# Reading a minibinder interface through its substitutions

The target is a carboxypeptidase regulatory-like domain-containing protein from a Planctomycetaceae bacterium.

Target sequence: MRTLRFLSLTLLTLSLGGCGGGPNDSVTVAPVSGVVKLDGSPLPDAVITFYPEKGPTGIGMGDSSGAFIVKTNGQKGAPVGKCKVTVVAANQAGEVPEMDGNEAEYAKKTRLNAKYSSPETTDLIIDVTAEGNQNLQLDLDT

Starting binder: DSRRERGYLDREKRKIERVLREMMKKARGNKKLRRELKKLIKRIRNVKDEQELAVLIFRYRRYFRKTGLDKYEEFYKKMWKILLR

Predicted structure:
């Protein structure tokens, strides 16, 4: 019976048509924003990273008041689901630029617990809901 | 998928390096600034993920923002746009 040929070839064609970047990037994101605090005070100028179990990371860049908005591959929002969250302050330990001799003020180090700097050590777990998580408050310890 | 993430990172690195090299052209006569920009370019090349790139640029933010050199502010804004996607 020649008429019982499966339409599986059509499915293969659709798979190839997606190599232009459409289907692999169809991660569901939801709005995520908030503020970062260290020992009750705003933590300025931090990088906040949302590591989902699968797929691309979400990245937020904190301003001088500690406020951040997360984006994932240019889309506003973080991946929906369980995310490990890291926070790295820009003035933590690291090389200080040799610019104009004002190193003393730049050398003031933020005392942020090192556990937050890696998805392997962080204890920050945020379950990003489909509706999003706006007005998050990330309360961090030294 | 690590290949696609590396492709995005490499494009960001190239865009940021281009901005820094344009800044170096406008910084002729400022040897200290040019030296620091060369160091930053070298450090950017060795970055392995998006978090490292963002933190590295953030560590230089006070230099770009606190120098009071209005002609450099536009380069700082360009780098920020690249990082924020």
């Amino acid at each position: 019976m020649r008429t019982l040929r499966f339409l599986s070839l059509t499915l293969l064609t659709l798979s190839l048509g997606g190599c232009g970047g459409g289907p692999n990037d169809s991660v569901t994101v939801a709005p995520v924003s908030g503020v970062v605090k260290l020992d009750g005070s705003p933590l300025p100028d931090a990088v906040i990273t949302f590591y989902p179990e699968k797929g691309p990371t979400g990245i937020g860049m904190g301003d001088s008041s500690g406020a951040f908005i997360v984006k994932t591959n240019g889309q506003k929002g973080a991946p929906v689901g369980k995310c490990k969250v890291t926070v790295v302050a820009a003035n933590q330990a690291g090389e200080v630029p040799e610019m104009d001799g004002n190193e003393a003020e730049y050398a003031k180090k933020t005392r942020l617990n090192a556990k937050y700097s890696s998805p392997e050590t962080t204890d920050l777990i945020i379950d990003v809901t489909a509706e999003g998580n706006q007005n998050l408050q990330l309360d961090l310890d030294t | 998928d690590s290949r696609r993430e590396r492709g995005y990172l490499d494009r960001e690195k190239r865009k940021i390096e281009r901005v820094l090299r344009e800044m170096m052209k406008k910084a002729r006569g400022n040897k200290k600034l040019r030296r620091e920009l060369k160091k930053l370019i070298k450090r950017i090349r060795n970055v392995k993920d998006e978090q490292e790139l963002a933190v590295l640029i953030f560590r230089y933010r006070r230099y770009f923002r606190k120098t009071g050199l209005d002609k450099y502010e536009e380069f700082y804004k360009k780098m920020w746009k690249i990082l924020l996607r």

Nothing here was tested at the bench: all structures and effects on binding are computed predictions.

## 1. What do E36M, A54W and Y60I do together?

The variant ranks about level with the parent sequence, which stays. In binder helix 3, Trp54 adds target Ile59 to alanine's contacts with Val47 and Met61, but Ile60 loses tyrosine's packing against target Pro97. In helix 2, Met36 gives up glutamate's hydrogen bond to the target's Glu98 backbone. The pose shifts, and gains and losses may cancel.

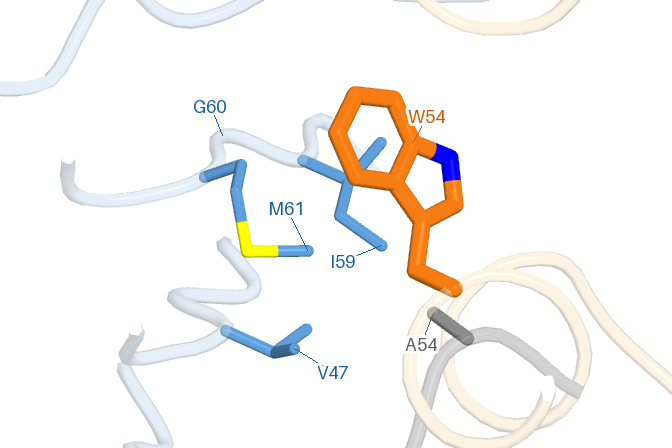
A54W beside target Val47, Ile59 and Met61, with the old side chain gray, the new one orange and target residues blue. Only one of the repeated predictions is pictured each time, with dashes for its possible hydrogen bonds; only those that persist from model to model count as bonds in the text.

## 2. How does helix 3 take Y60W, R61H and Y63A?

They are predicted to be tolerated, without displacing the parent sequence. Binder Trp60 rests on target Pro97 as tyrosine did, and Ala63 trades target Met99 for Pro97 and Tyr106. His61 loses the salt bridge to target Asp45, perhaps offset by a new one between binder Arg62 and target Glu105.

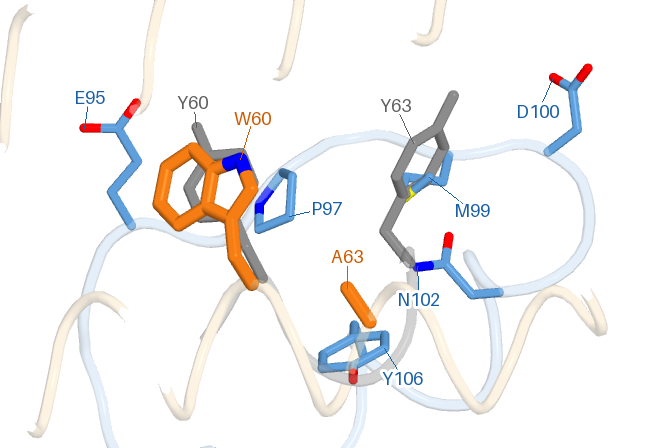
Y63A and Y60W near target Pro97, Met99 and Tyr106.

## 3. What happens with R59V alone?

This variant is expected to be a weaker binder and is dropped. In helix 3, binder Arg59 hydrogen-bonds to the target's backbone at Ala90 and Ala93. Valine's short side chain cannot make such bonds and suits helices poorly; either could explain why no reliable pose emerges.

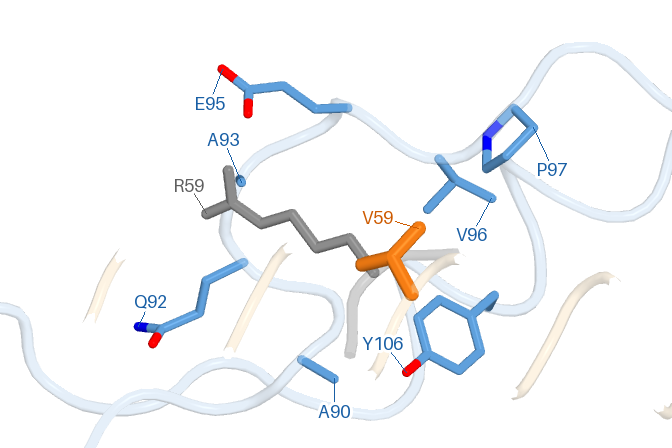
R59V near target Ala90 and Ala93.

## 4. What about Q51E with R59L?

The pair ranks lower, so the parent sequence stands. Leucine removes the same arginine hydrogen bonds, while glutamate puts a charge where binder Gln51, also in helix 3, bonds to target Tyr51 and touches Val88. The complex is too uncertain to apportion blame.

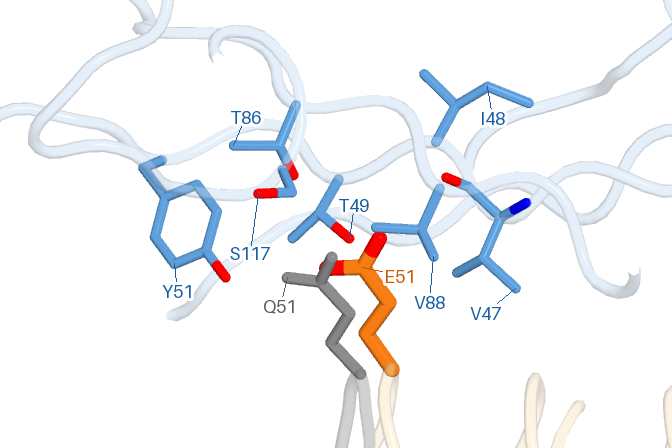
Q51E, overlaid on the earlier design's pose, near target Tyr51 and Val88.

## 5. Where do R61P and R62Q lead?

They are predicted to be damaging and are discarded. The binder's two arginines supplied a salt bridge to target Asp45 and a hydrogen bond to Tyr106. Removing both charges and placing proline inside helix 3 plausibly explains the lack of a dependable pose.

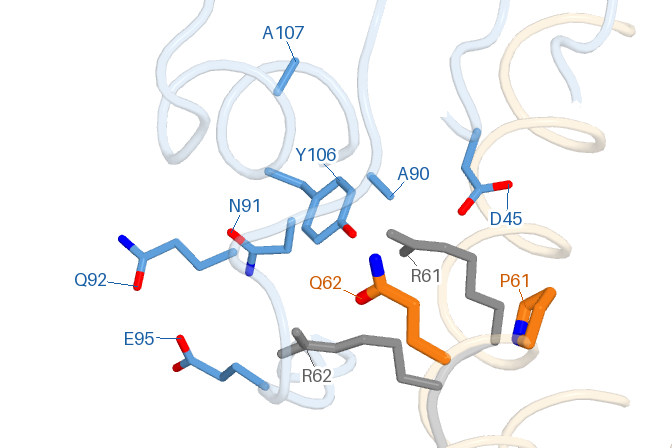
R62Q and R61P near target Asp45 and Tyr106.

## 6. What does V55F do to helix 3?

The variant ranks below the parent sequence and is set aside. Binder Val55 sits against Val47 and Val88 on the target's strands. A ring may be too bulky in this arrangement, though no trustworthy pose is available to confirm it.

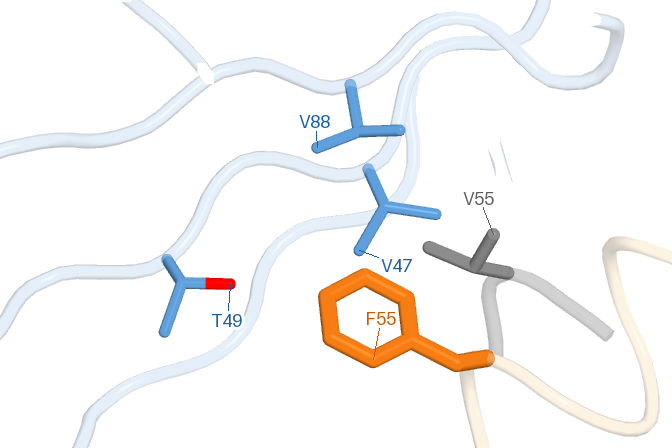
V55F beside target Val47, Thr49 and Val88.

## 7. How do E5K, R59L, W80K and L84M fare?

This variant is expected to be a much stronger binder and becomes the parent sequence. The pose shifts, and binder Leu59 packs against target Ala90, Met99 and Tyr106, replacing polar bonds with hydrophobic contact. In helix 4, Lys80 still touches target Met61, while Met84 extends from Met61 to Ile59 and Gly60. Lys5, in helix 1, makes no lasting contact.

No substitution can take sole credit, and R59L was also in a losing variant, so its companions seem to matter.

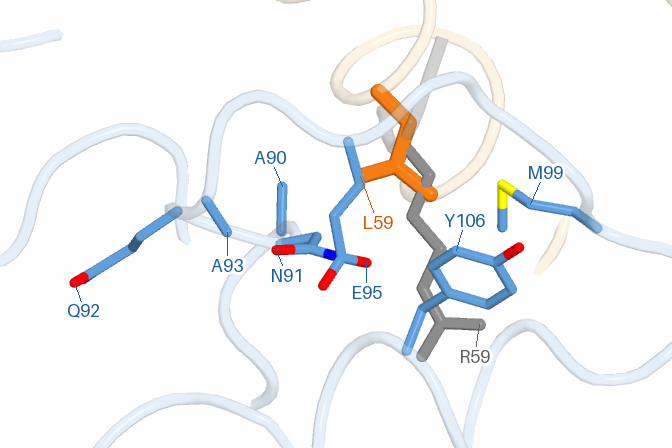
R59L among target Ala90, Met99 and Tyr106.

## 8. What follows from E50L, F58K and R62D in helix 3?

The set ranks lower and is not kept. Binder Lys58 retains phenylalanine's neighbors and adds a salt bridge to target Asp45. However, Asp62 loses arginine's hydrogen bonds to the target's backbone from Ala90 to Gln92, and Leu50 only grazes target Ile59. The new charge pair apparently cannot cover these losses.

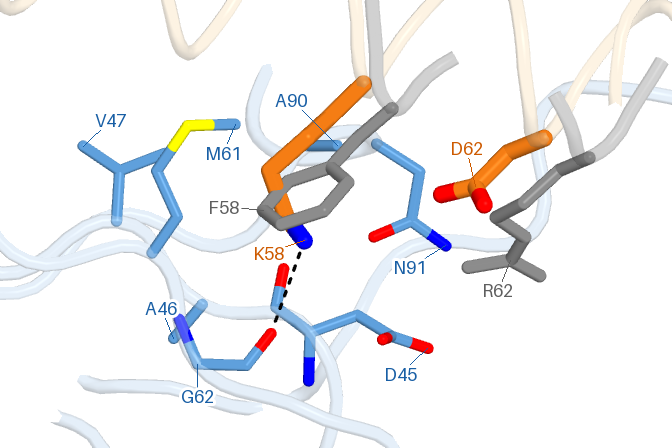
F58K and R62D near target Asp45, Met61, Ala90 and Asn91.

## 9. What comes of E36F, E50V, F58W and M84T?

The prediction is severely damaging, and the parent sequence stays. Binder Glu50, Phe58 and Met84 covered target Ile59, Val47 and Met61, whereas Glu36 hardly reached the target. Shortening two side chains while enlarging the ring may spoil that fit, but without a credible pose the cause remains open.

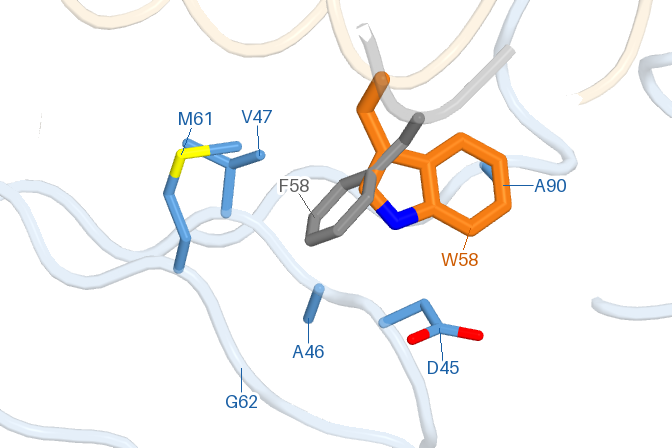
F58W near target Asp45, Val47 and Met61.

## 10. What does V55F do alongside R61K?

The pair is predicted to be advantageous and is carried forward. The pose shifts again: where valine touched target Val47 and Glu103, binder Phe55 reaches Ala89, Ala90, Glu103 and Ala107. Lys61 forms a salt bridge with target Asp45, which arginine had come only to brush. Since V55F lost earlier, its value probably depends on the surrounding sequence and pose.

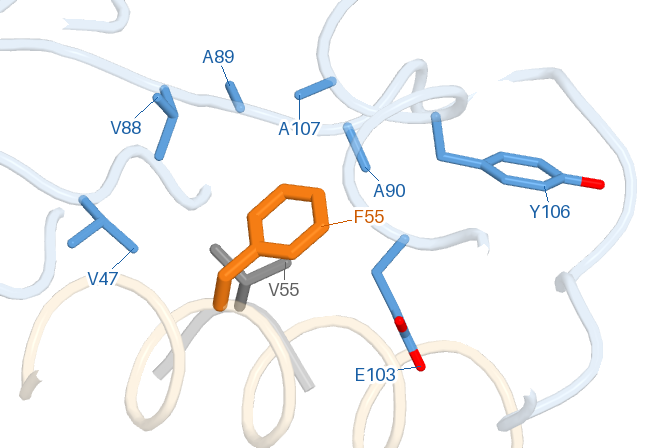
V55F among target Ala89, Ala90, Glu103 and Ala107.

## 11. Do G7R, Q51E and Y60F change the picture?

The ranking hardly moves, and the parent sequence is retained. Binder Glu51 keeps glutamine's hydrogen bond to target Thr86 and adds one to Thr49, so these hydroxyls seem to accept either side chain. Position 7 stays clear of the target, and position 60 still just skims target Met99.

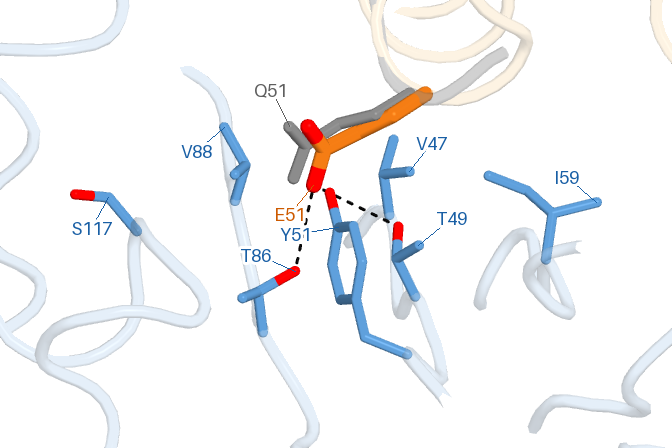
Q51E near target Thr49, Thr86 and Val88.

## 12. How do D1M, K5E and Y63M compare?

The variant ranks higher and becomes the parent sequence. Lysine barely met target Thr57, but the restored binder Glu5 hydrogen-bonds to its backbone and side chain and packs against Pro56. Met63 moves from target Val96 to Met99, and Met1 has no steady partner. Glutamate's ability to accept hydrogen bonds is a likely contributor, though it is not isolated.

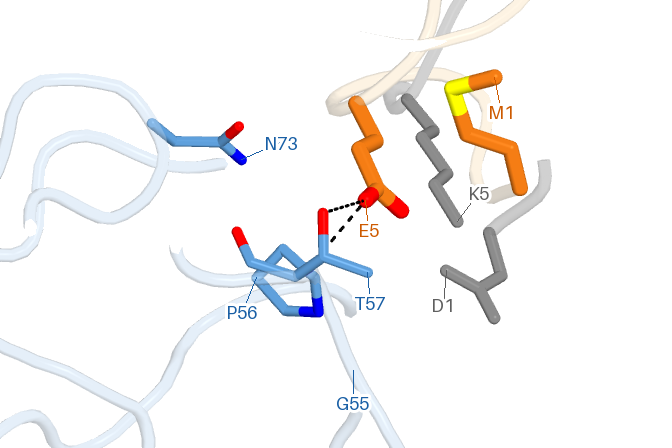
K5E and D1M, with target Pro56 and Thr57.

## 13. What is the effect of L56N with K80W?

A weaker binder is expected, so neither is kept. In helix 3, binder Leu56 packed against target Glu103, a contact the polar asparagine does not hold. Trp80 touches target Met61 just as lysine did, making position 56 the likelier cause.

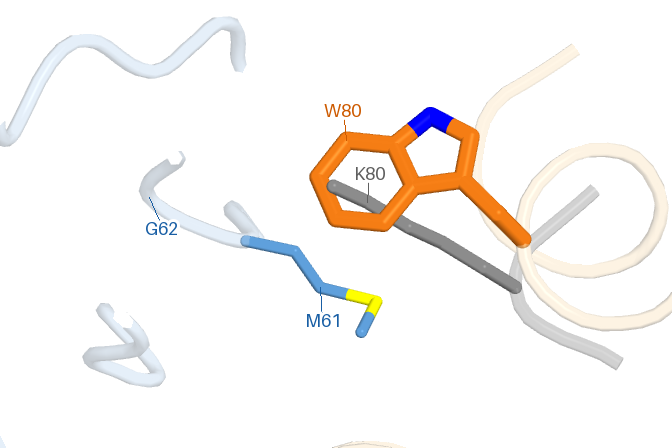
K80W beside target Met61 and Gly62.

## 14. What does R62P do by itself?

It ranks far lower and is rejected. Binder Arg62 hydrogen-bonded to the target's backbone at Asn91 and Gly94 and lay against Gln92 and Val96; proline only brushes Val96. Proline may also distort helix 3, so the penalty need not come from lost bonds alone.

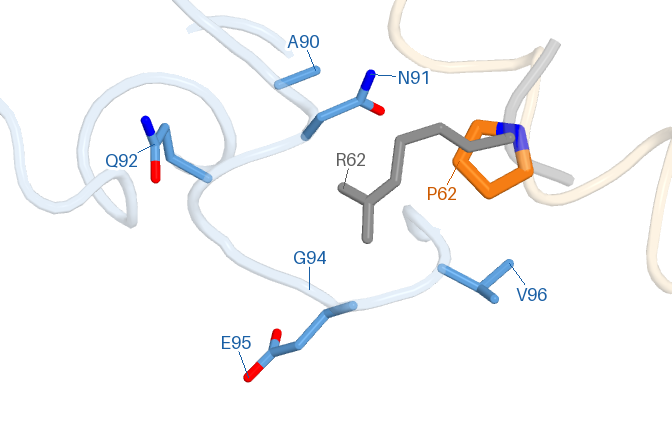
R62P beside the target loop from Ala90 to Val96.

## 15. What about S2G, E50D, L59I and R85Q?

Together they are predicted to be damaging, leaving the parent sequence in place. Binder Ile59 keeps target Glu103 but exchanges Pro97 for Met99 and Tyr106. Asp50 still meets target Ile59, Gln85 keeps its backbone bond to target Lys71, and position 2 stays unengaged. Binder Arg62 loses some packing, but the contacts offer no clear explanation.

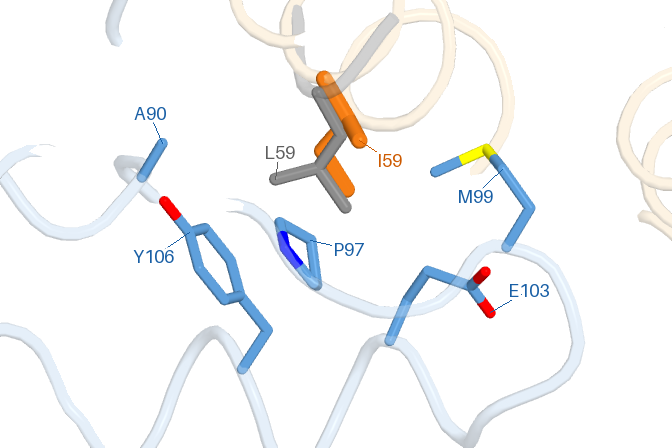
L59I near target Pro97, Met99, Glu103 and Tyr106.

## 16. How does the binder respond to E5W and R62F?

It is expected to bind much more weakly, and the variant is dropped. Binder Trp5 touches target Asp25, Val27, Pro56 and Asn73 but loses the bonds to Thr57. Phe62 rests on target Ala90 without arginine's backbone bonds, and binder Gln51 loses its bonds to target Thr49 and Thr86. Aromatic bulk seems a poor replacement for these polar links.

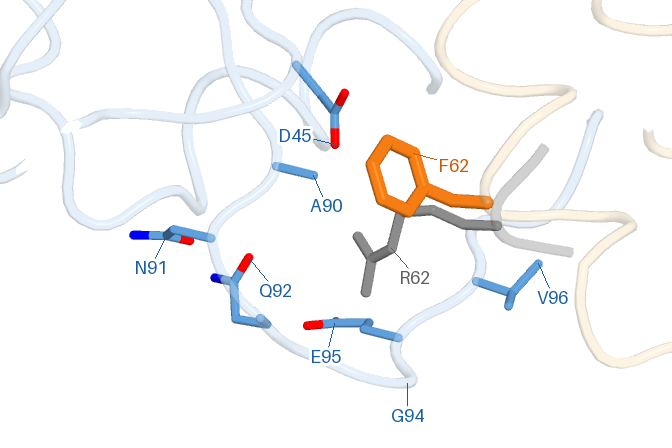
R62F near target Ala90, Asn91 and Gly94.

## 17. What happens with E5N and K39Y?

This pair ranks below the parent sequence and is discarded. Shorter and uncharged, binder Asn5 no longer bonds to target Thr57. Tyr39, in helix 2, loses only faint contact with target Glu98 and Met99. Binder Arg62 also releases the target's backbone, so part of the cost may be indirect.

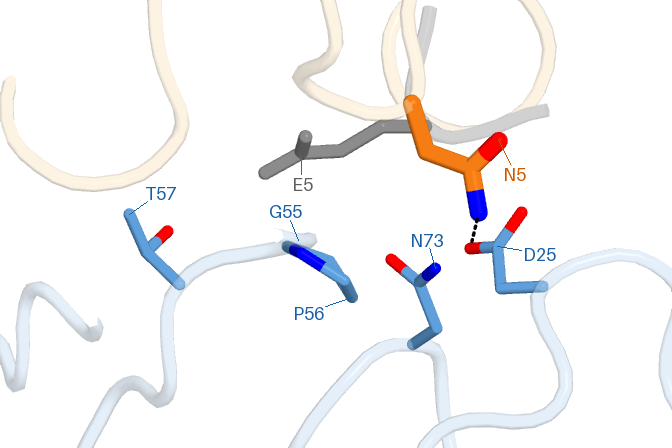
E5N near target Asp25, Thr57 and Asn73.

## 18. What does E50M do alone?

The substitution is predicted to be advantageous and is kept. Binder Met50 packs against target Ile59 as glutamate did, while binder Phe55 gains target Val47 and Val88. A long, flexible, uncharged side chain plausibly suits isoleucine better. Leucine, valine and aspartate appeared here only in losing combinations, so their individual effects are unknown.

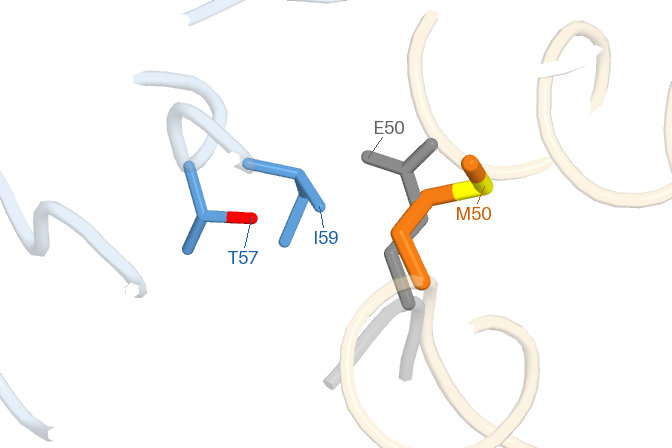
E50M beside target Thr57 and Ile59.

## What does this target want from a binder?

The E50M variant is the best overall, ranking far above the start with a confidently predicted interface.

Final binder: MSRRERGYLDREKRKIERVLREMMKKARGNKKLRRELKKLIKRIRNVKDMQELAFLIFLYKRMFRKTGLDKYEEFYKKMKKILMR

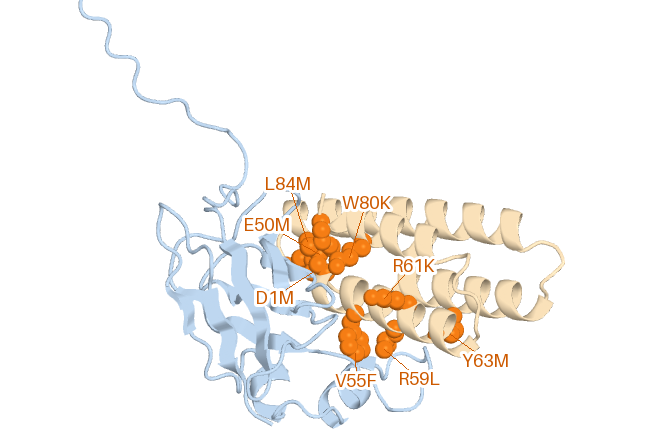
The final complex, target pale blue and binder pale orange, with side chains that differ from the start as orange spheres.

The predictions favor a hydrophobic face on binder helix 3: methionine at 50 against target Ile59, phenylalanine at 58 over Val47 and Met61, and leucine at 59 against Pro97, Met99 and Tyr106. Phenylalanine at 55, reaching target Val88 through Ala90 and Ala107, is favored only in the later setting. Binder Leu56 covers target Glu103, and Met84 in helix 4 covers target Met61.

Around that face, they favor well-placed polar groups: binder Arg62 for the target's Asn91 and Gly94 backbone, Glu5 for target Thr57, Gln51 or glutamate for target Thr49 and Thr86, and Lys61 for target Asp45.

They disfavor proline in helix 3 and variants that replace Arg62, whether with a polar, acidic or aromatic residue. Changing Phe58, putting valine or isoleucine at 59, or giving up Leu56 or the bonded Glu5 also accompanies lower ranks, although most of that evidence comes from combined substitutions.